The target was FK506-binding protein 1A from Neurospora crassa.

Target sequence: TIPQLDGLQIEVQQEGQGTRETRRGDNVDVHYKGVLTSGKKFDASYDRGEPLNFTVGQGQVIKGWDEGLLGMKIGEKRKLTIAPHLAYGNRAVGGIIPANSTLIFETELVGIKGVQKGE

Starting antibody Fv, numbered sequentially along each chain: VH: QVQLVQSGAEVKKPGASVKVSCKAFGYSSTVSYMHWVRQAPGQGLEWVGWIAIEDGDTNYAQKFQGRVTMTRDTSISTAYMELSRLRSDDTAVYYCARVDYDFLMFLMSAYWGQGTMVTVSS VL: DIQMTQSPSSVSASVGDRVTIACRASQSISENVNWYQQRPGKAPQLLIYAASKLQSGVPSRFSGSGSGTDFTLTINSLQPEDFATYYCQQDHGLPFTFGGGTKLEIK

A model of the two together, with the target as the first chain:
Amino acid sequence: TIPQLDGLQIEVQQEGQGTRETRRGDNVDVHYKGVLTSGKKFDASYDRGEPLNFTVGQGQVIKGWDEGLLGMKIGEKRKLTIAPHLAYGNRAVGGIIPANSTLIFETELVGIKGVQKGE
Amino acid sequence: QVQLVQSGAEVKKPGASVKVSCKAFGYSSTVSYMHWVRQAPGQGLEWVGWIAIEDGDTNYAQKFQGRVTMTRDTSISTAYMELSRLRSDDTAVYYCARVDYDFLMFLMSAYWGQGTMVTVSS
Amino acid sequence: DIQMTQSPSSVSASVGDRVTIACRASQSISENVNWYQQRPGKAPQLLIYAASKLQSGVPSRFSGSGSGTDFTLTINSLQPEDFATYYCQQDHGLPFTFGGGTKLEIK
Repeated sequence: TIPQLDGLQIEVQQEGQGTRETRRGDNVDVHYKGVLTSGKKFDASYDRGEPLNFTVGQGQVIKGWDEGLLGMKIGEKRKLTIAPHLAYGNRAVGGIIPANSTLIFETELVGIKGVQKGE
Repeated sequence: QVQLVQSGAEVKKPGASVKVSCKAFGYSSTVSYMHWVRQAPGQGLEWVGWIAIEDGDTNYAQKFQGRVTMTRDTSISTAYMELSRLRSDDTAVYYCARVDYDFLMFLMSAYWGQGTMVTVSS
Repeated sequence: DIQMTQSPSSVSASVGDRVTIACRASQSISENVNWYQQRPGKAPQLLIYAASKLQSGVPSRFSGSGSGTDFTLTINSLQPEDFATYYCQQDHGLPFTFGGGTKLEIK
């Protein structure tokens, strides 16, 4: 199920497996690559060799992630295009992400804690 | 926690170059930048530039452009700042400061080295 | 370049006092202000980032506030170890710039 939210564009790039979808409160492992609209990369979990672990839907990450990563099956890949109000808004980050930036993430759901691939 | 240890004090003559090292100990799970900041005796802090640890991208304050080169060797967790064509007003303590960003969680951390005194005298 | 104007340049205070230090940016910088403490002979240490967020391990007597161009650092119930120089710094745009510092001295 693809969330609908103003300022969030979601493209499914690879289907996941099974019928279990992410929901608020799930502890997940997610690989990602983040780029600016210019194409400049600002972050990638692959550069560190491990996915990001967090609880989805509870404000631990930017809002575009908390909403955009709902309804995913393990192994699913999504491209998220996230408007500033769902990311950093008018706050710049260290000369790396300008104020009012749209962010583009390629994401992959690696796992959900307590859920086997294919469930 | 991250700890930064810098190379020892240097005395140089005008026109020479100096290369200060900054070795990092400890874990970082986020995107890291090594900043260099200097402080002349009795004065405030002045940003020299930064180097992105992951890809080596740099940004230098205009005042130092053409005289400063920042590098890093990720295999030994060490960053370097080289300042050339030294003059007496380059006399300062040079600090490295590692800034780690978590872009997804809006978190920032900063850790400073102990400083390296560079004295430029004729 | 974004200029950071810090005031006062020095302040004398007693243990237990409440101290407020101001920093003004030459343009709007949202909440992109960090505050550093530098004790005599030591490297600076981060106290506050994003105008109001405390670095891990920083005592709760430190607080920051502000947005746009006007920012403050407040120290409640001053302790002996708080006598140091304090710097604001903007990270909104390159080059990063520091305020001129505020030296906090024992009265």

Every structure and binding outcome described here was computed, and none was measured.

## Candidate 1: light-chain A50E

For light-chain A50E, the predicted binding verdict was neutral. The CDR-L2 alanine had only grazed target R91, whereas glutamate lay against it and formed a salt bridge. Light-chain E31 already paired with that arginine, so another acid may have had little to add. The starting design remained the incumbent, the best design so far.

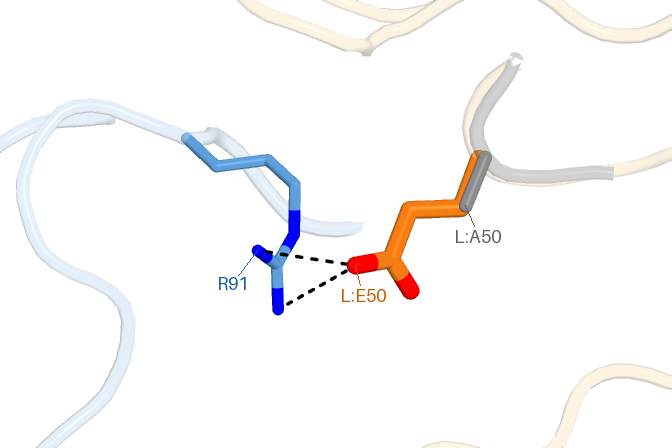
Light-chain A50E is shown beside target R91, with the old side chain gray, the new one orange and the target blue. Each close-up shows one of several predicted models, with close polar atoms joined by dashes; the text counts only contacts that most of the models share.

## Candidate 2: heavy-chain F103M+L104F

The verdict on heavy-chain F103M+L104F was greatly reduced predicted binding. In the incumbent's CDR-H3, F103 contacted target F42, D43, V93, I96 and I97, while heavy-chain L104 sat among target Y32, L52, V61, I62, W65 and F105. The candidate could not be placed reliably on the target and was discarded. This largely hydrophobic pocket probably selected for shape as well, although neither mutation was tested alone.

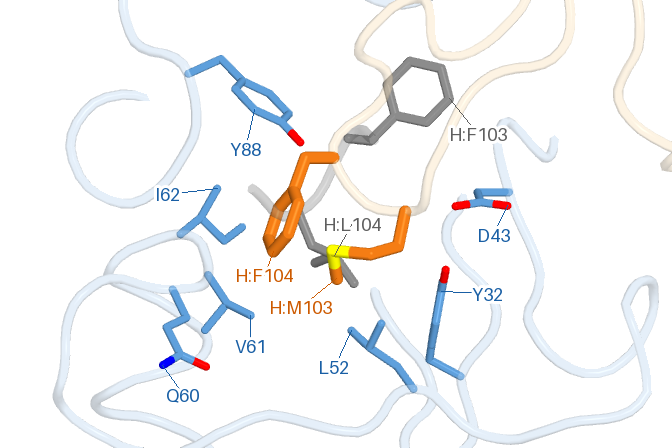
Heavy-chain F103M+L104F is shown with target Y32, D43, L52, Q60, V61, I62 and Y88.

## Candidate 3: heavy-chain M105L

Carrying heavy-chain M105L, the Fv was predicted to bind more weakly than the incumbent. The CDR-H3 methionine had rested against target F54 and V61, whereas leucine met target L52 instead. Both side chains are hydrophobic, so the shorter, branched shape of leucine may have suited this edge of the pocket less well. Methionine was retained.

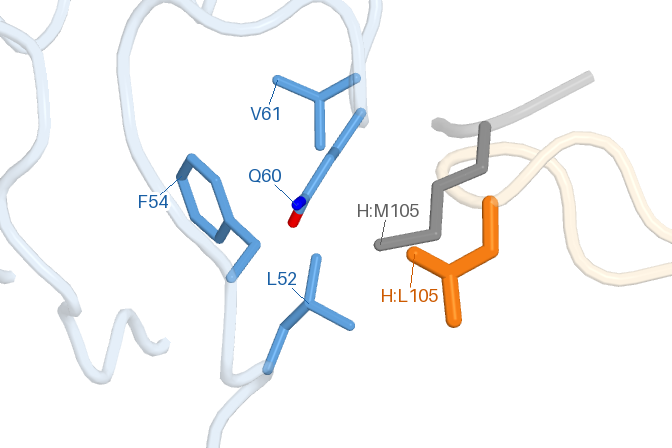
Heavy-chain M105L is shown with target L52, F54, Q60 and V61.

## Candidate 4: heavy-chain M105L + light-chain S52T

For heavy-chain M105L + light-chain S52T, the computed verdict was unfavorable. Leucine again exchanged target F54 and V61 for L52, and neither serine nor threonine at the CDR-L2 position engaged the target consistently. The result resembled that of heavy-chain M105L alone, and both mutations were dropped.

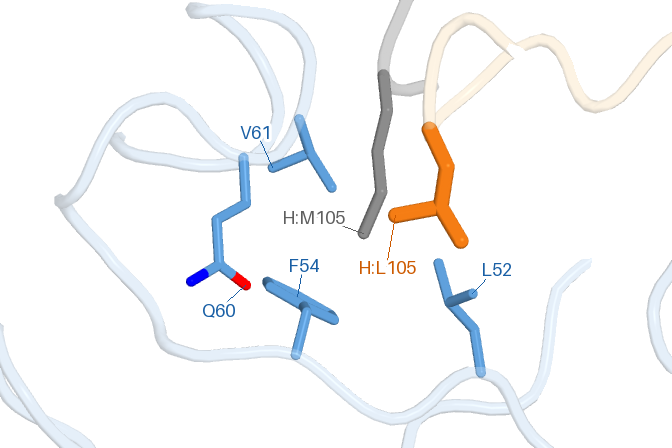
Heavy-chain M105L is drawn beside target L52, F54, Q60 and V61.

## Candidate 5: heavy-chain Y33A + light-chain H92Y

The verdict on heavy-chain Y33A + light-chain H92Y was improved predicted binding. In CDR-L3, histidine had only brushed target A92 and A99, whereas the longer tyrosine leaned on A99 and hydrogen-bonded to target N90. In CDR-H1, alanine gave up contact with target I96, while heavy-chain W50 gained contact with target G95 and I96. This comparison could not separate the mutations, and both entered the new incumbent.

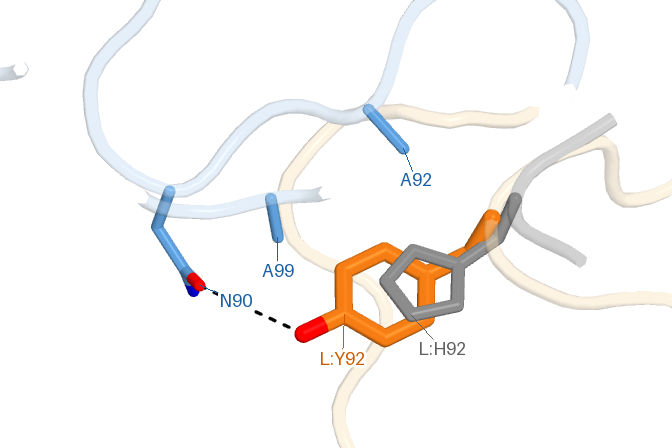
Light-chain H92Y is shown with target N90, A92 and A99.

## Candidate 6: light-chain Y92V

With light-chain Y92V, the Fv was expected to be a far weaker binder than the incumbent. Valine contacted target A92 but lost the hydrogen bond to target N90 and the packing against A99. Its short, nonpolar side chain apparently could not replace the reach and hydroxyl of tyrosine, which was kept.

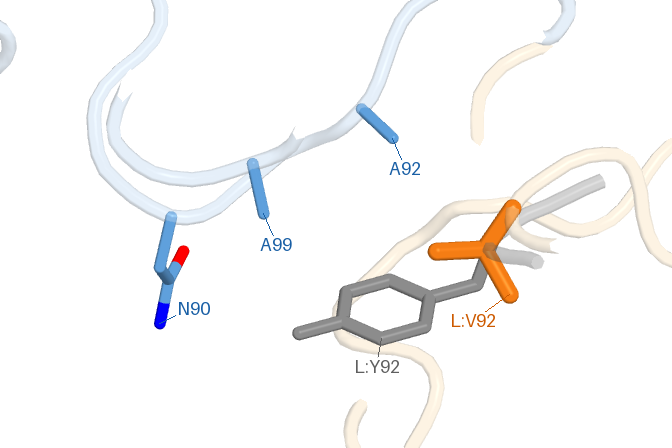
Light-chain Y92V is shown with target N90, A92 and A99.

## Candidate 7: light-chain S30L+N32V

For light-chain S30L+N32V, the predicted verdict was strongly unfavorable. In CDR-L1, serine had contacted target N90, and asparagine had hydrogen-bonded to the backbone of target A92. No dependable complex emerged, so the new contacts were unknown. Placing nonpolar side chains against the polar groups of this target loop was a plausible cause, and the pair was rejected.

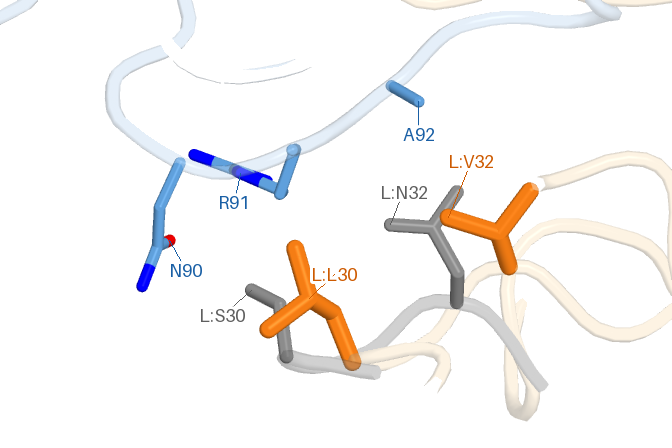
Light-chain S30L+N32V is shown with target N90, R91 and A92.

## Candidate 8: light-chain N32A

The verdict on light-chain N32A was reduced binding in the model. Alanine only skimmed target R91 and A92, losing the asparagine's hydrogen bond and packing with A92. The backbone hydrogen bond between heavy-chain L104 and target I62 also disappeared. This single mutation suggested that the asparagine amide helped seat the Fv, and the incumbent stood.

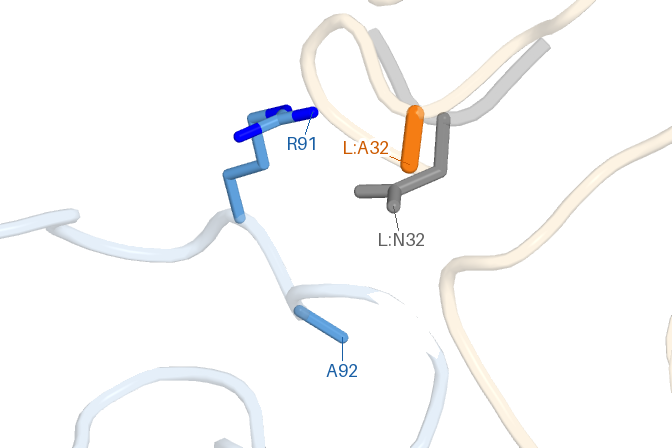
Light-chain N32A is shown with target R91 and A92.

## Candidate 9: heavy-chain S29L+M105F

Carrying heavy-chain S29L+M105F, the Fv was predicted to bind about as well as the incumbent. The CDR-H1 serine had scarcely reached target R48, whereas leucine made a backbone hydrogen bond to it. Heavy-chain M105 contacted only target L52 in this incumbent, and phenylalanine added target F54, Q60 and V61. Losses elsewhere may have offset these gains: heavy-chain W50 left target G95 and I96, and heavy-chain E54 lost a salt bridge to target K41. Neither mutation was kept.

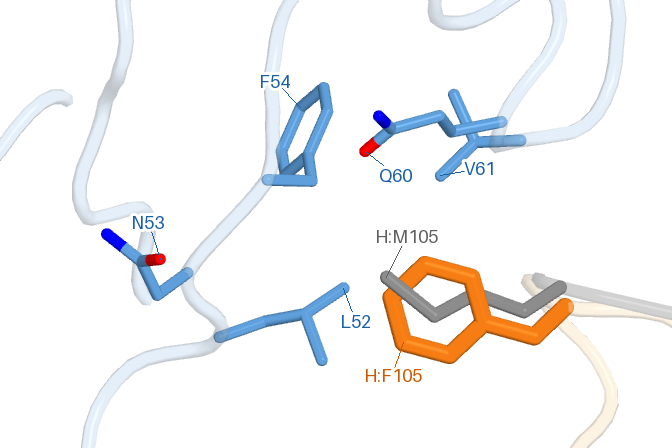
Heavy-chain M105F is shown with target L52, N53, F54, Q60 and V61.

## Candidate 10: heavy-chain S29K+T30L

For heavy-chain S29K+T30L, the computed verdict was slightly favorable. The long lysine side chain rested against target R48, which serine had only grazed, while leucine remained as marginal to R48 as threonine had been. The added packing may have helped, but neither mutation was isolated. The candidate became the incumbent despite losing the hydrogen bond from light-chain Y92 to target N90, suggesting that this bond was dispensable.

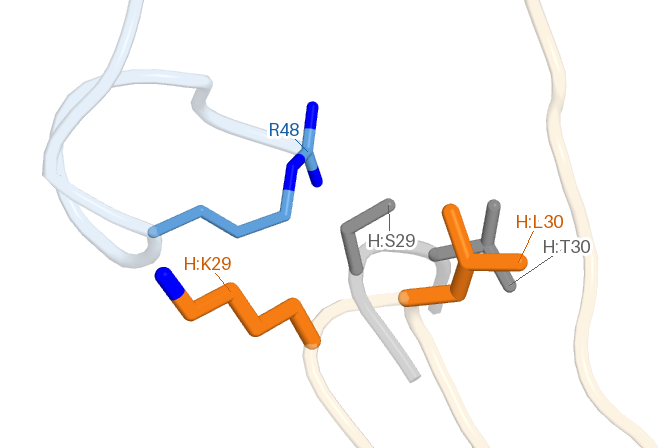
Heavy-chain S29K+T30L is shown with target R48.

## Candidate 11: heavy-chain E54G

The verdict on heavy-chain E54G was reduced predicted binding. Neither residue at this CDR-H2 position made a persistent target contact, so direct interactions did not explain the result. Heavy-chain F103 shifted from target V93, I96 and I97 toward target Y32, Y88 and F105, possibly an indirect effect of a more flexible CDR-H2. Glutamate was retained.

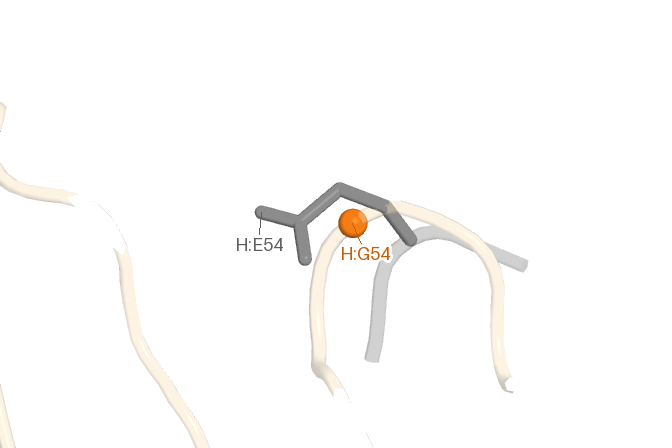
Heavy-chain E54G is shown with no target residue near enough to draw.

## Candidate 12: heavy-chain A33Y

With heavy-chain A33Y, the Fv was expected to bind more strongly than the incumbent. Alanine had made no lasting contact, and restoring the original tyrosine recovered packing against the hydrophobic target I96. Salt bridges formed between heavy-chain E54 and target K41 and between light-chain E31 and target R91, and light-chain D91 gained a backbone hydrogen bond with target G94. The candidate became the incumbent. By inference, the gain in candidate 5 had come from light-chain H92Y, although the sequence background had since changed.

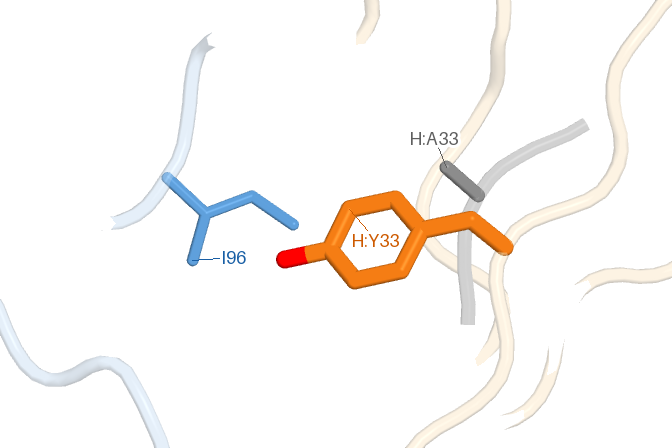
Heavy-chain A33Y is shown with target I96.

## Candidate 13: heavy-chain K29R+D100E

For heavy-chain K29R+D100E, the predicted verdict was unfavorable. Lysine now had a salt bridge to target E50 and a backbone hydrogen bond to target R48. Arginine preserved these and engaged R48 further, while neither acid at the CDR-H3 position held a target contact. These local changes did not account for the decline, but the links from heavy-chain E54 to target K41 and from light-chain D91 to target G94 were lost and may have mattered. The pair was dropped.

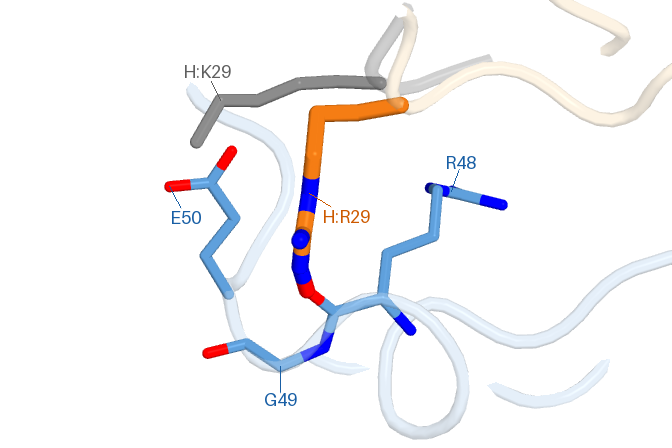
Heavy-chain K29R is shown with target R48, G49 and E50.

## Candidate 14: light-chain N32H+Y92I

The verdict on light-chain N32H+Y92I was sharply reduced predicted binding. Asparagine had hydrogen-bonded to target A92, and tyrosine had lain against target A92 and A99. The new complex was too uncertain for contacts to be assigned. The result agreed with the earlier single mutations at both positions, and the incumbent was unchanged.

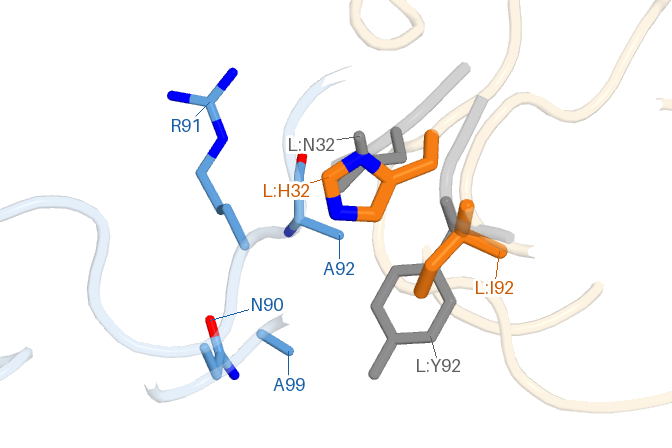
Light-chain N32H+Y92I is shown with target N90, R91, A92 and A99.

## Candidate 15: heavy-chain L30E + light-chain N32F

Carrying heavy-chain L30E + light-chain N32F, the Fv was predicted to bind far more weakly than the incumbent. Leucine had been peripheral to target R48, whereas asparagine had bonded to the backbone of target A92, which a bulky phenyl ring cannot do in the same way. The light-chain mutation was therefore the likelier cause, but it was not isolated and no reliable binding geometry was obtained. Both mutations were rejected.

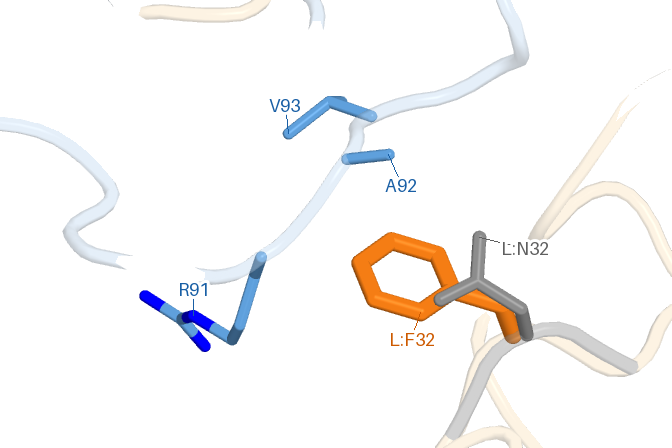
Light-chain N32F is shown with target R91, A92 and V93, with the old binder superposed on the new pose.

## Candidate 16: heavy-chain E54G

For heavy-chain E54G in the updated incumbent, the computed verdict was unfavorable. Here glutamate had formed a salt bridge with target K41 and lain against target D47 despite their like charges. Glycine kept neither contact, and heavy-chain K29 lost its salt bridge to target E50. Because glycine had also fared worse when there was no K41 bridge to lose, greater loop flexibility may have contributed in both cases. The mutation was not kept.

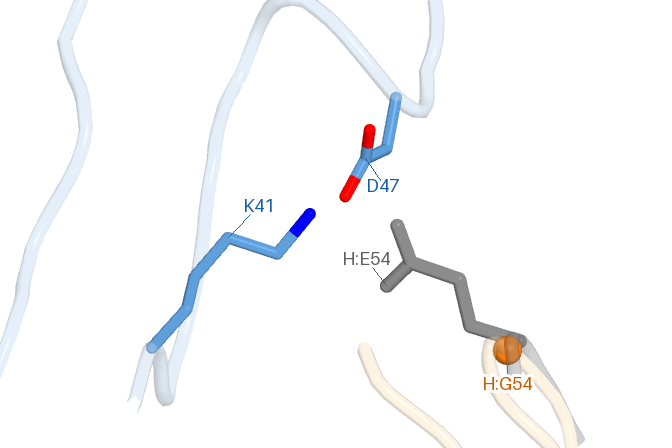
Heavy-chain E54G is shown with target K41 and D47.

## Final design and target preferences

Candidate 12 was the best design overall, with a confidently modelled interface and far better predicted binding than the start. Its net mutations were heavy-chain S29K+T30L and light-chain H92Y.

Final sequence: VH: QVQLVQSGAEVKKPGASVKVSCKAFGYSKLVSYMHWVRQAPGQGLEWVGWIAIEDGDTNYAQKFQGRVTMTRDTSISTAYMELSRLRSDDTAVYYCARVDYDFLMFLMSAYWGQGTMVTVSS VL: DIQMTQSPSSVSASVGDRVTIACRASQSISENVNWYQQRPGKAPQLLIYAASKLQSGVPSRFSGSGSGTDFTLTINSLQPEDFATYYCQQDYGLPFTFGGGTKLEIK

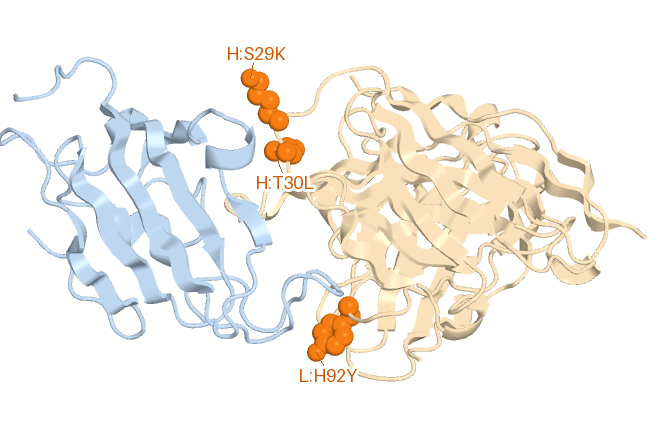
The whole final complex is shown with the target pale blue, the binder pale orange and the side chains that differ from the start as orange spheres.

The predictions favored a hydrophobic CDR-H3 core, with heavy-chain L104 in the pocket around target W65 and heavy-chain F103 against target F42, V93, I96 and I97. Tyrosine at heavy-chain position 33 added useful packing on target I96. Along the target loop from N90 to A99, the preferred residues were light-chain N32, a compact amide bonding to the backbone, and light-chain Y92, an aromatic long enough to reach target A99.

At the rim, the favored design paired opposite charges: heavy-chain E54 and D57 with target K41 and K40, heavy-chain K29 with target E50, and light-chain E31 with target R91. Support for heavy-chain K29 was modest, since it arrived with a second mutation for a slight gain.

The predictions argued against replacing heavy-chain F103 and L104 together with methionine and phenylalanine, and against leucine at heavy-chain 105 or glycine at heavy-chain 54. They also disfavored every candidate that replaced light-chain N32 or put a branched aliphatic residue at light-chain 92. Additional contacts alone did not ensure better predicted binding, particularly when established ones were lost elsewhere.